User: How does a nanobody grip a surface where acidic side chains lie among exposed backbone and small hydrophobic patches? Covering those polar groups strips away their water, so the binder has to offer something in return. The target is the KaiC domain of the circadian clock protein KaiC3 from Synechocystis sp.

Target sequence: IRITSGSEELDRMCGSGFFRDSIILVSGATGTGKTLMVTEFMDGGVANGERCLVFAFEESREQLIRNATGWGVDFKQMEKEGKLKVVCRYPETTNLENHLIMMKDIIQEFKPNRVAVDSLSALERVSTLKSFREFIIGLTSFIKQQEIGGLFTSTTPNLLGGASITDAHISTITDSIILLRYVEMYGEMRRGITVLKMRGSMHDKDIREFSIDHQGMHIGKPFRNVTGILAGT

Starting nanobody: EVQLVESGGGVVQPGRSLRLSCAASGFTISDYLMHWVRQAPGKGLEWIGNIFSSGTIKYNPSLKSLVTISRDDSTNTLYLQMNSLRAEDTAIYYCARGYSSRWIGEYWGKGTLVTVSS

This is the structural model for those sequences.
């Protein structure tokens, strides 16, 4: 069973969307569009009659609603109708074990079809490597057991050649990996998207340019003859 | 029961203005994202614009200078003001309730026909 990413173009890149019970990692530097992808994932779910849940550790509830409105998505309405739940927490308020217990409780009560965590990097910053690994394994196991689609964001400047043990471990337990990055072309900074991994499906292997406007993400042509994109950062 | 009823359509001369109404019942329109969409004869649907539950309004850039969307919460009514009408503005005009600009939604009115001709 396939579910939409919220973007028709990305769905085509993934061979008709994500698998329903999959874990999707969206990786990229600050400002590349990770929260936009969370927003579109939620929007696509609600549009298909699903209940969607966001755990936000980076931005306030008000900022998330404002950003979503700027991208054409009415989070306030979705929450009022009970189709979306946004849970904002400061990562520093407790340890990861307690965050996980809280997250599992909310998931069991709300019974979502989709869960997003924005961001894993915020939780990683306040934890040990061991506790973060245990958190990720615990959360992903729980989500898959419930047949929930999970989308997690992370900052990973060195994913392709990086030294981050956490990023490498996350990539081995995820079913899909999407990389967002800035690309310099002819003196301009542009945004690129690629599907690095899609377990169980063929996927577009190009690095494609995308833009962001008041209707969200628009994925266009592949980059051609561009040095340095594959170096990641 | 959710209902949307458009009104205010009809035959109008080029260059004139027209205001369409969308009366909503079964829900409070200020809690929802509301859209205006049109369909010219033989054409696909064209999104005109929307008003978010927050009150924020967005327009199709190609129509932005020609239309104004507003909402009267006290009468639970959505409006579309159209100015300087042209023959190509002939269409059935719909209001709709949805969650986003990309996925307009499941609740639509039956539409009101606007014919721009001399």
């Amino acid at each position: 069973i396939r579910i939409t990413s919220g973007s028709e173009e990305l769905d085509r890149m993934c061979g008709s969307g994500f698998f329903r019970d999959s874990i999707i990692l969206v990786s990229g530097a600050t400002g590349t569009g990770k929260t936009l992808m969370v927003t579109e994932f939620m929007d696509g779910g609600v549009a298909n009659g699903e209940r969607c849940l966001v755990f936000a550790f980076e931005e306030s509830r008000e900022q998330l609603i404002r950003n979503a409105t700027g991208w054409g998505v009415d989070f306030k309405q979705m929450e009022k109708e009970g189709k979306l739940k946004v849970v904002c927490r400061y990562p520093e308020t407790t340890n990861l074990e307690n965050h996980l217990i809280m997250m599992k409780d909310i998931i069991q009560e709300f019974k979502p079809n989709r869960v997003a965590v924005d961001s894993l990097s915020a939780l990683e910053r306040v934890s040990t490597l061991k506790s973060f690994r245990e958190f990720i394994i615990g959360l992903t196991s729980f989500i898959k057991q419930q047949e929930i689609g999970g989308l997690f964001t992370s900052t990973t400047p060195n994913l392709l050649g990086g030294a981050s043990i956490t990023d490498a471990h996350i990539s081995t337990i995820t079913d899909s990996i999407i990389l967002l990055r800035y690309v310099e072309m002819y003196g301009e900074m542009r945004r690129g998207i690629t599907v690095l991994k899609m377990r169980g499906s063929m996927h577009d292997k190009d690095i494609r340019e995308f833009s962001i406007d008041h209707q969200g993400m628009h994925i266009g042509k592949p980059f051609r003859n561009v040095t340095g994109i594959l170096a990641g950062t | 029961e959710v209902q949307l009823v458009e009104s205010g359509g009809g035959v109008v001369q080029p260059g004139r203005s027209l205001r369409l109404s969308c009366a909503a019942s079964g829900f409070t329109i200020s809690d929802y994202l509301m859209h205006w969409v049109r369909q010219a004869p033989g054409k696909g649907l064209e999104w005109i614009g929307n008003i978010f539950s927050s009150g924020t309004i967005k327009y199709n850039p190609s129509l932005k200078s020609l239309v104004t969307i507003s909402r009267d919460d006290s009468t639970n009514t959505l409006y579309l003001q159209m100015n300087s009408l042209r023959a190509e503005d002939t269409a059935i005009y719909y209001c709709a309730r949805g969650y986003s600009s990309r996925w307009i939604g499941e609740y639509w009115g039956k539409g009101t026909l606007v014919t721009v001709s001399s």

Advisor: The structures and binding effects here are all computed predictions, plausible but not measured. In the starting complex, CDR1 lies near target Gln77, Lys80 and Glu81, CDR2 meets the stretch from Thr69 to Asp74, and CDR3 reaches the helix bearing Glu40 and Asp43. Numbering is sequential along each chain, with no antibody scheme. Each step is compared with the template, meaning the best design so far.

User: How does Tyr99Trp in CDR3 affect the thermodynamic favourability of binding?

Advisor: It is predicted to stay about the same. Either ring rests against target Val46, Gln77 and Met78, and the backbone hydrogen bond to Asp74 survives. Tryptophan gives up tyrosine's hydrogen bonds to target Glu81 and Lys83, which suggests that the shared contacts matter more. The template keeps Tyr99.

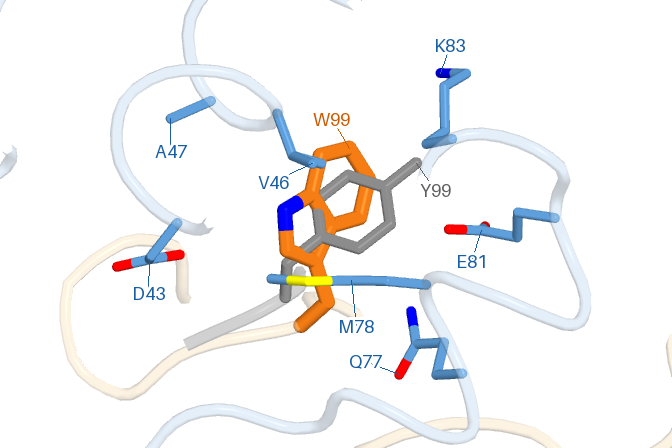
Tyr99Trp, with the old side chain gray, the new one orange, and target residues including Val46, Gln77, Met78 and Glu81 blue. The close-ups each come from a single predicted structure, whose polar contacts are dashed; the text goes by what most predictions agree on, which may be fewer bonds.

User: Should I expect Gly98Leu, next door, to leave binding intact or change it?

Advisor: Expect it to stay intact. Glycine's backbone hydrogen bond to target Gln77 disappears, and leucine finds no lasting partner. Meanwhile, binder Ser100 and Ser101 gain hydrogen bonds to target Gly72 and Asp43, which may compensate. Gly98 stays.

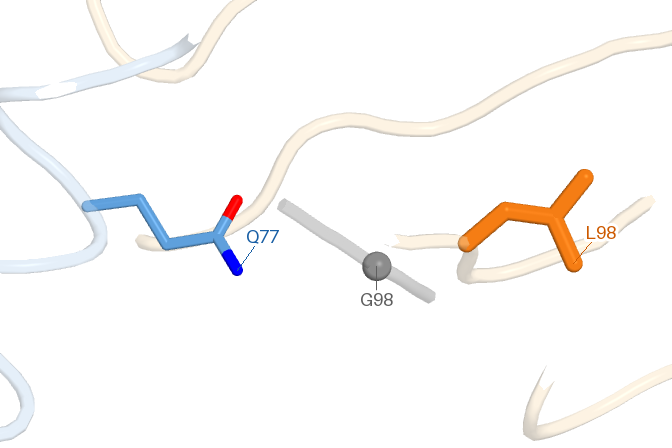
Gly98Leu, shown with target Gln77.

User: Is binding lost, kept or gained with Ser100Glu in CDR3?

Advisor: Predicted binding declines sharply. Serine hydrogen-bonds to target Asp43 and sits against Val73, whereas the glutamate variant cannot be placed reliably on the target. Repulsion between the new carboxylate and Asp43 is a likely cause. The template retains serine.

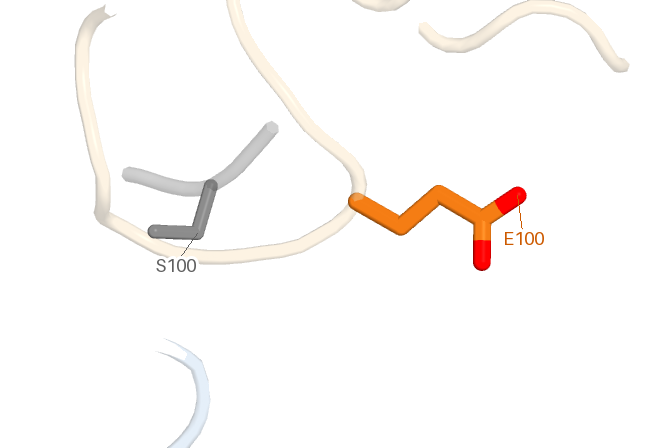
Ser100Glu, with the old binder laid onto the new pose and no target residues drawn.

User: Is the CDR1 variant Asp31Ser worth pursuing for binding?

Advisor: No, it is predicted to bind worse. Aspartate forms a salt bridge with target Lys80, and serine substitutes a neutral hydrogen bond, presumably a weaker attraction. Binder Tyr99 and Trp103 also lose hydrogen bonds to target Lys83 and Asp43, so the cost may be spread out. Asp31 remains.

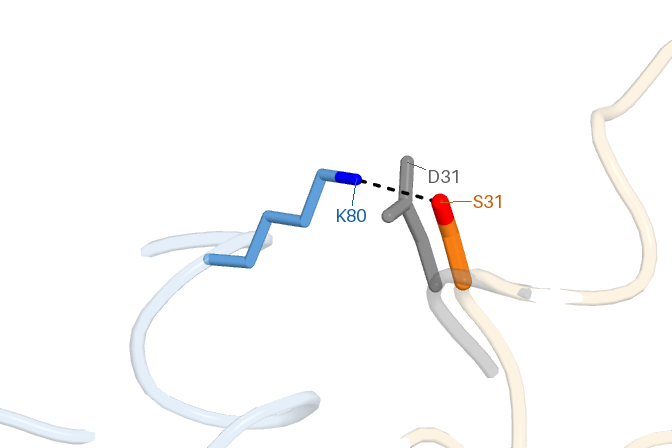
Asp31Ser, shown with target Lys80.

User: Would you expect Arg102Met in CDR3 to help the binder engage?

Advisor: No, it is expected to hinder engagement severely. Arginine pairs with target Glu40 and donates hydrogen bonds to the backbone of Gly6, Gln215 and Met217. Methionine is also long and flexible, but its side chain has neither charge nor donors, which probably explains why no convincing complex emerges. Arg102 stays.

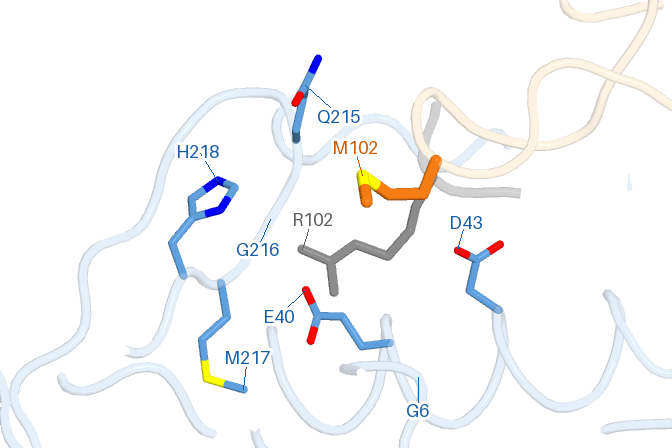
Arg102Met, with target residues including Gly6, Glu40, Gln215 and Met217.

User: What do Lys58Phe in CDR2 and Trp103Tyr in CDR3 together do to the favourability of binding?

Advisor: It goes up slightly in the prediction. Lysine only grazes target Thr69, while phenylalanine lies against His214, a reasonable partner for an aromatic ring. At binder position 103, tyrosine keeps tryptophan's packing with target Asp43 and Ala47 and adds Gly44, but loses the Gly6 packing and the Asp43 hydrogen bond. Neither replacement can be credited alone, and both enter the template.

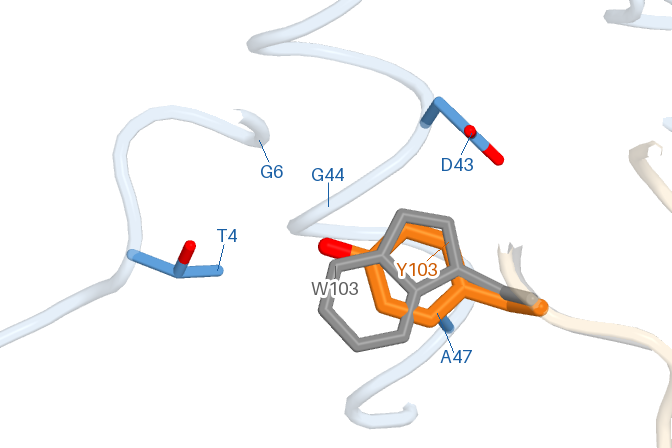
Trp103Tyr, with target Thr4, Gly6, Asp43, Gly44 and Ala47.

User: Does Ser53Leu in CDR2 leave binding intact or change it?

Advisor: It changes predicted binding, much for the worse. Serine holds target Asp74 through both backbone and side-chain hydrogen bonds, while leucine hardly reaches it. Binder Asp31 also loses its salt bridge to target Lys80. A bulky hydrocarbon seems a poor substitute for a hydroxyl beside this carboxylate, so Ser53 stays.

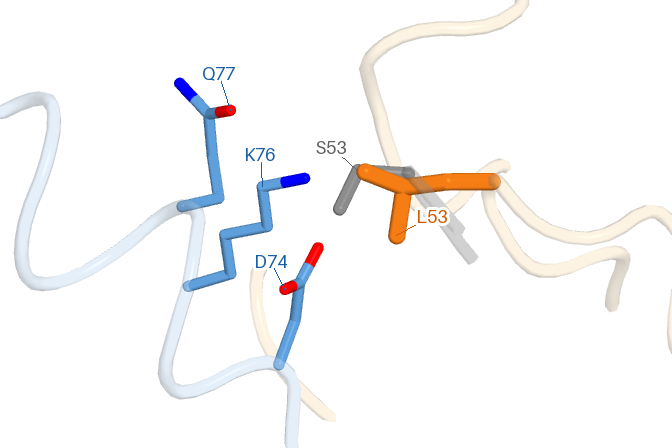
Ser53Leu, with target Asp74, Lys76 and Gln77.

User: Is binding lost, kept or gained with Phe58Thr plus Tyr103Ile?

Advisor: It is predicted to be preserved. Threonine still touches target His214, and isoleucine keeps Ala47 while leaving Asp43 and Gly44. Binder Tyr99 trades contacts with target Gln77 and Glu81 for Ala47. Apparently neither replaced position strictly needs a ring, but the template is unchanged.

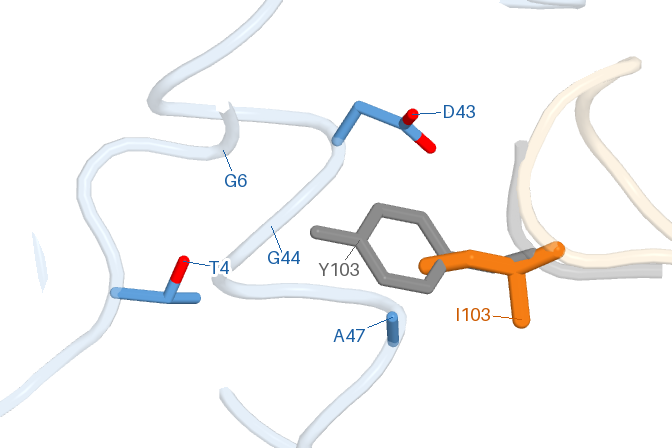
Tyr103Ile, with target residues including Asp43, Gly44 and Ala47.

User: Is Ser100Arg worth pursuing?

Advisor: Probably not, as the prediction leans toward weaker binding. Arginine turns serine's hydrogen bond with target Asp43 into a salt bridge, but drops the Val73 contact. Binder Tyr99 also loses its hold on target Glu81 while gaining backbone partners at Val46 and Ala47. Fitting the long, charged side chain may cost more than the ion pair returns. Serine stays.

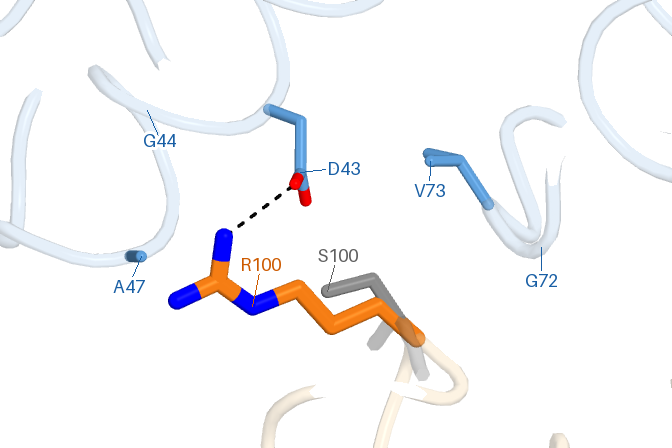
Ser100Arg, with target residues including Asp43, Ala47 and Val73.

User: Would you expect Phe52Tyr in CDR2, combined with Ser100Phe, to help engagement?

Advisor: No, the pair is predicted to hinder it greatly. In the template, Phe52 covers target Thr69, Gly72, Val73 and Asp74, and Ser100 hydrogen-bonds to target Asp43. The variant has no dependable bound arrangement, so its contacts cannot show which replacement is responsible. The pair is not carried forward.

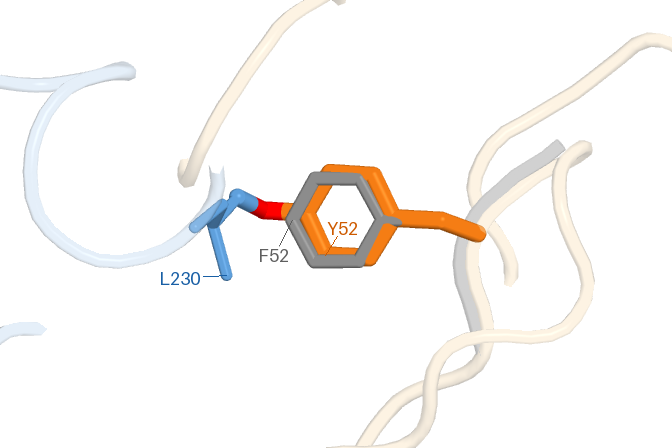
Phe52Tyr, with the old binder laid onto the new pose and target Leu230 drawn.

User: How is the favourability of binding affected by Leu33Gln in CDR1 together with Phe58Asn?

Advisor: It is computed to fall steeply. Binder Leu33 touches target Asp74 and makes a backbone hydrogen bond to Gln77, while binder Phe58 meets target His214. With two amides in their place, the docking becomes uncertain. Burying these polar groups may be costly, but their effects cannot be separated. The template keeps Leu33 and Phe58.

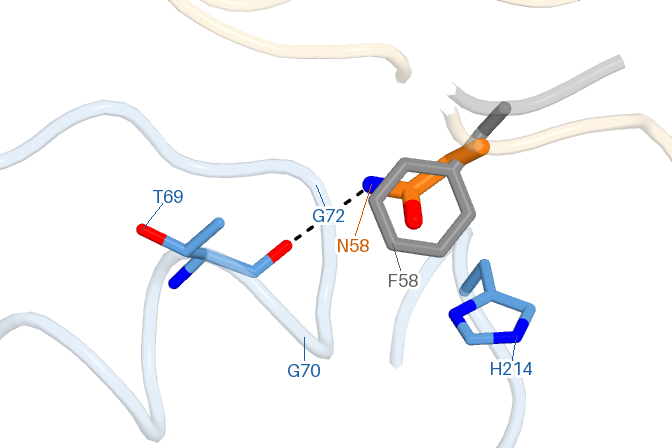
Phe58Asn, with target Thr69, Gly70, Gly72 and His214.

User: Should I expect Ser100His to leave binding intact or change it?

Advisor: Expect it to remain about the same. Like serine, histidine hydrogen-bonds to target Asp43, and it adds contacts with Val46, Ala47, Asp74 and Met78. Losses elsewhere, including binder Phe58 against target His214, may offset those gains. A larger residue can evidently fit, so the ability to donate a hydrogen bond while staying neutral may matter more than size. The template still carries Ser100.

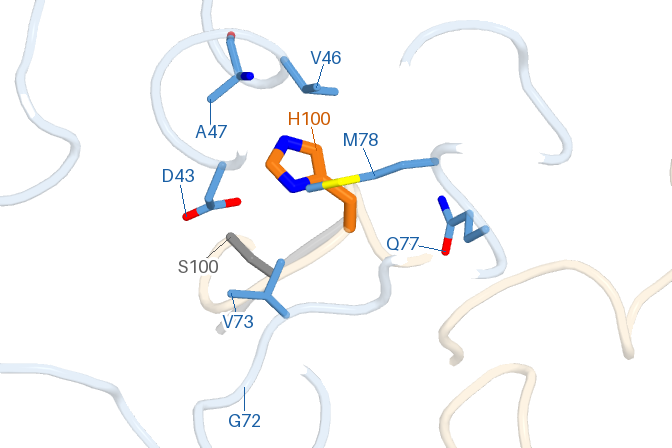
Ser100His, with target residues including Asp43, Val46, Ala47 and Met78.

User: Is binding lost, kept or gained with Ser101Thr in CDR3?

Advisor: Predicted binding improves. Both residues form a backbone-to-backbone hydrogen bond with target Gly72, but threonine also nestles against Gln215, which serine does not do in this template. The extra methyl group plausibly fills a small gap without disturbing the backbone pairing. Thr101 joins the template.

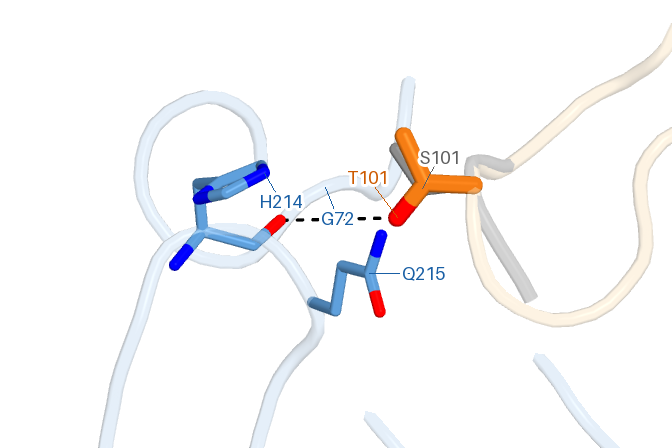
Ser101Thr, with target Gly72, His214 and Gln215.

User: Is Phe52Tyr on its own worth pursuing?

Advisor: Yes, it is predicted to bind better. The ring still lies against target Thr69 and Asp74, and packing with Gly72 and Val73 gives way to hydrogen bonds with the backbone of Thr69 and Val73. Satisfying that backbone with a hydroxyl appears to outweigh lost CDR1 contacts with target Lys80 and Glu81. This points to Ser100Phe as the trouble in the earlier pair, although the template then lacked Thr101. Tyr52 is carried forward.

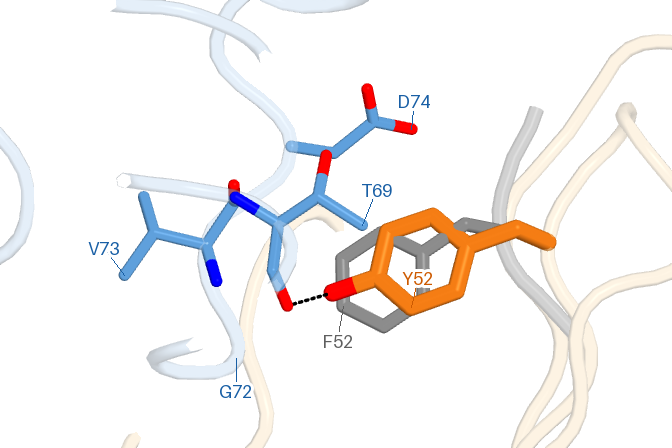
Phe52Tyr, with target Thr69, Gly72, Val73 and Asp74.

User: Would you expect Tyr99Arg, together with the reversal Tyr52Phe, to help engagement?

Advisor: No, modelled engagement seems unaffected. Phenylalanine forfeits the hydrogen bonds to target Thr69 and Val73. Arginine keeps the contacts with target Val46, Met78 and Asp74 and forms a salt bridge with Glu81, though it sits near the like charge of Lys83. Binder Asp31 also regains its salt bridge to target Lys80. Since the reversal alone is unfavourable, arginine may be making up the difference. The template keeps both tyrosines.

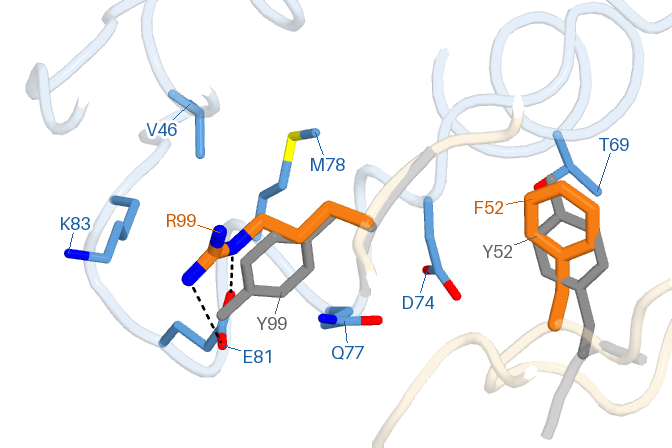
Tyr99Arg and Tyr52Phe, with target residues including Val46, Thr69, Asp74, Glu81 and Lys83.

User: Which design ranks highest overall?

Advisor: The template carrying Phe52Tyr, Lys58Phe, Ser101Thr and Trp103Tyr. Its predicted binding is far better than that of the starting nanobody, and its interface is modelled with moderate confidence.

Its sequence is: EVQLVESGGGVVQPGRSLRLSCAASGFTISDYLMHWVRQAPGKGLEWIGNIYSSGTIFYNPSLKSLVTISRDDSTNTLYLQMNSLRAEDTAIYYCARGYSTRYIGEYWGKGTLVTVSS

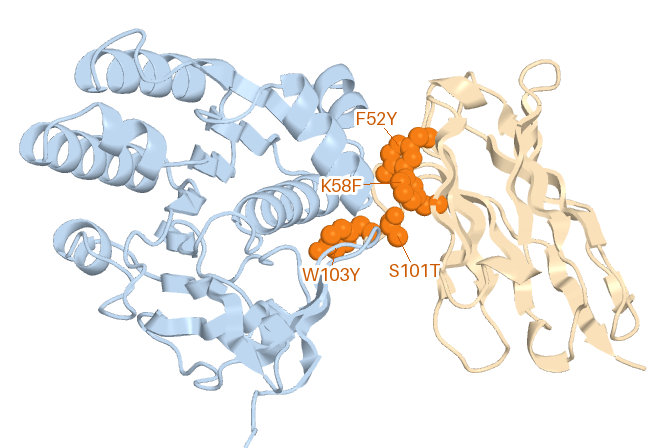
The whole final complex, with the target pale blue, the binder pale orange, and side chains that differ from the start as orange spheres.

User: What does this target want from a binder?

Advisor: The predictions favour well-placed hydrogen-bond donors for the target's carboxylates and exposed backbone, supported by packing. In CDR3, that means Arg102 for target Glu40 and the backbone of Gly6 and Met217, serine or histidine at position 100 for target Asp43, and Thr101 against target Gly72 and Gln215. Binder position 99 suits a large side chain spanning target Val46 and Met78, whether tyrosine, tryptophan or, alongside binder Phe52, arginine.

In CDR2, they favour Tyr52 for the backbone of target Thr69 and Val73, and Ser53 for target Asp74. In CDR1, aspartate is preferred to serine at position 31, although its salt bridge is absent from the final model. Binder positions 58 and 103 are more tolerant, accepting phenylalanine with tyrosine or threonine with isoleucine against target His214 and Ala47.

The predictions argue against hydrophobic replacements for binder Ser53 or Arg102, and against combining Leu33Gln with Phe58Asn. At binder position 100 they disfavour glutamate, and probably phenylalanine and arginine too. Even on this acidic surface, a positive charge seems useful only where its side chain fits.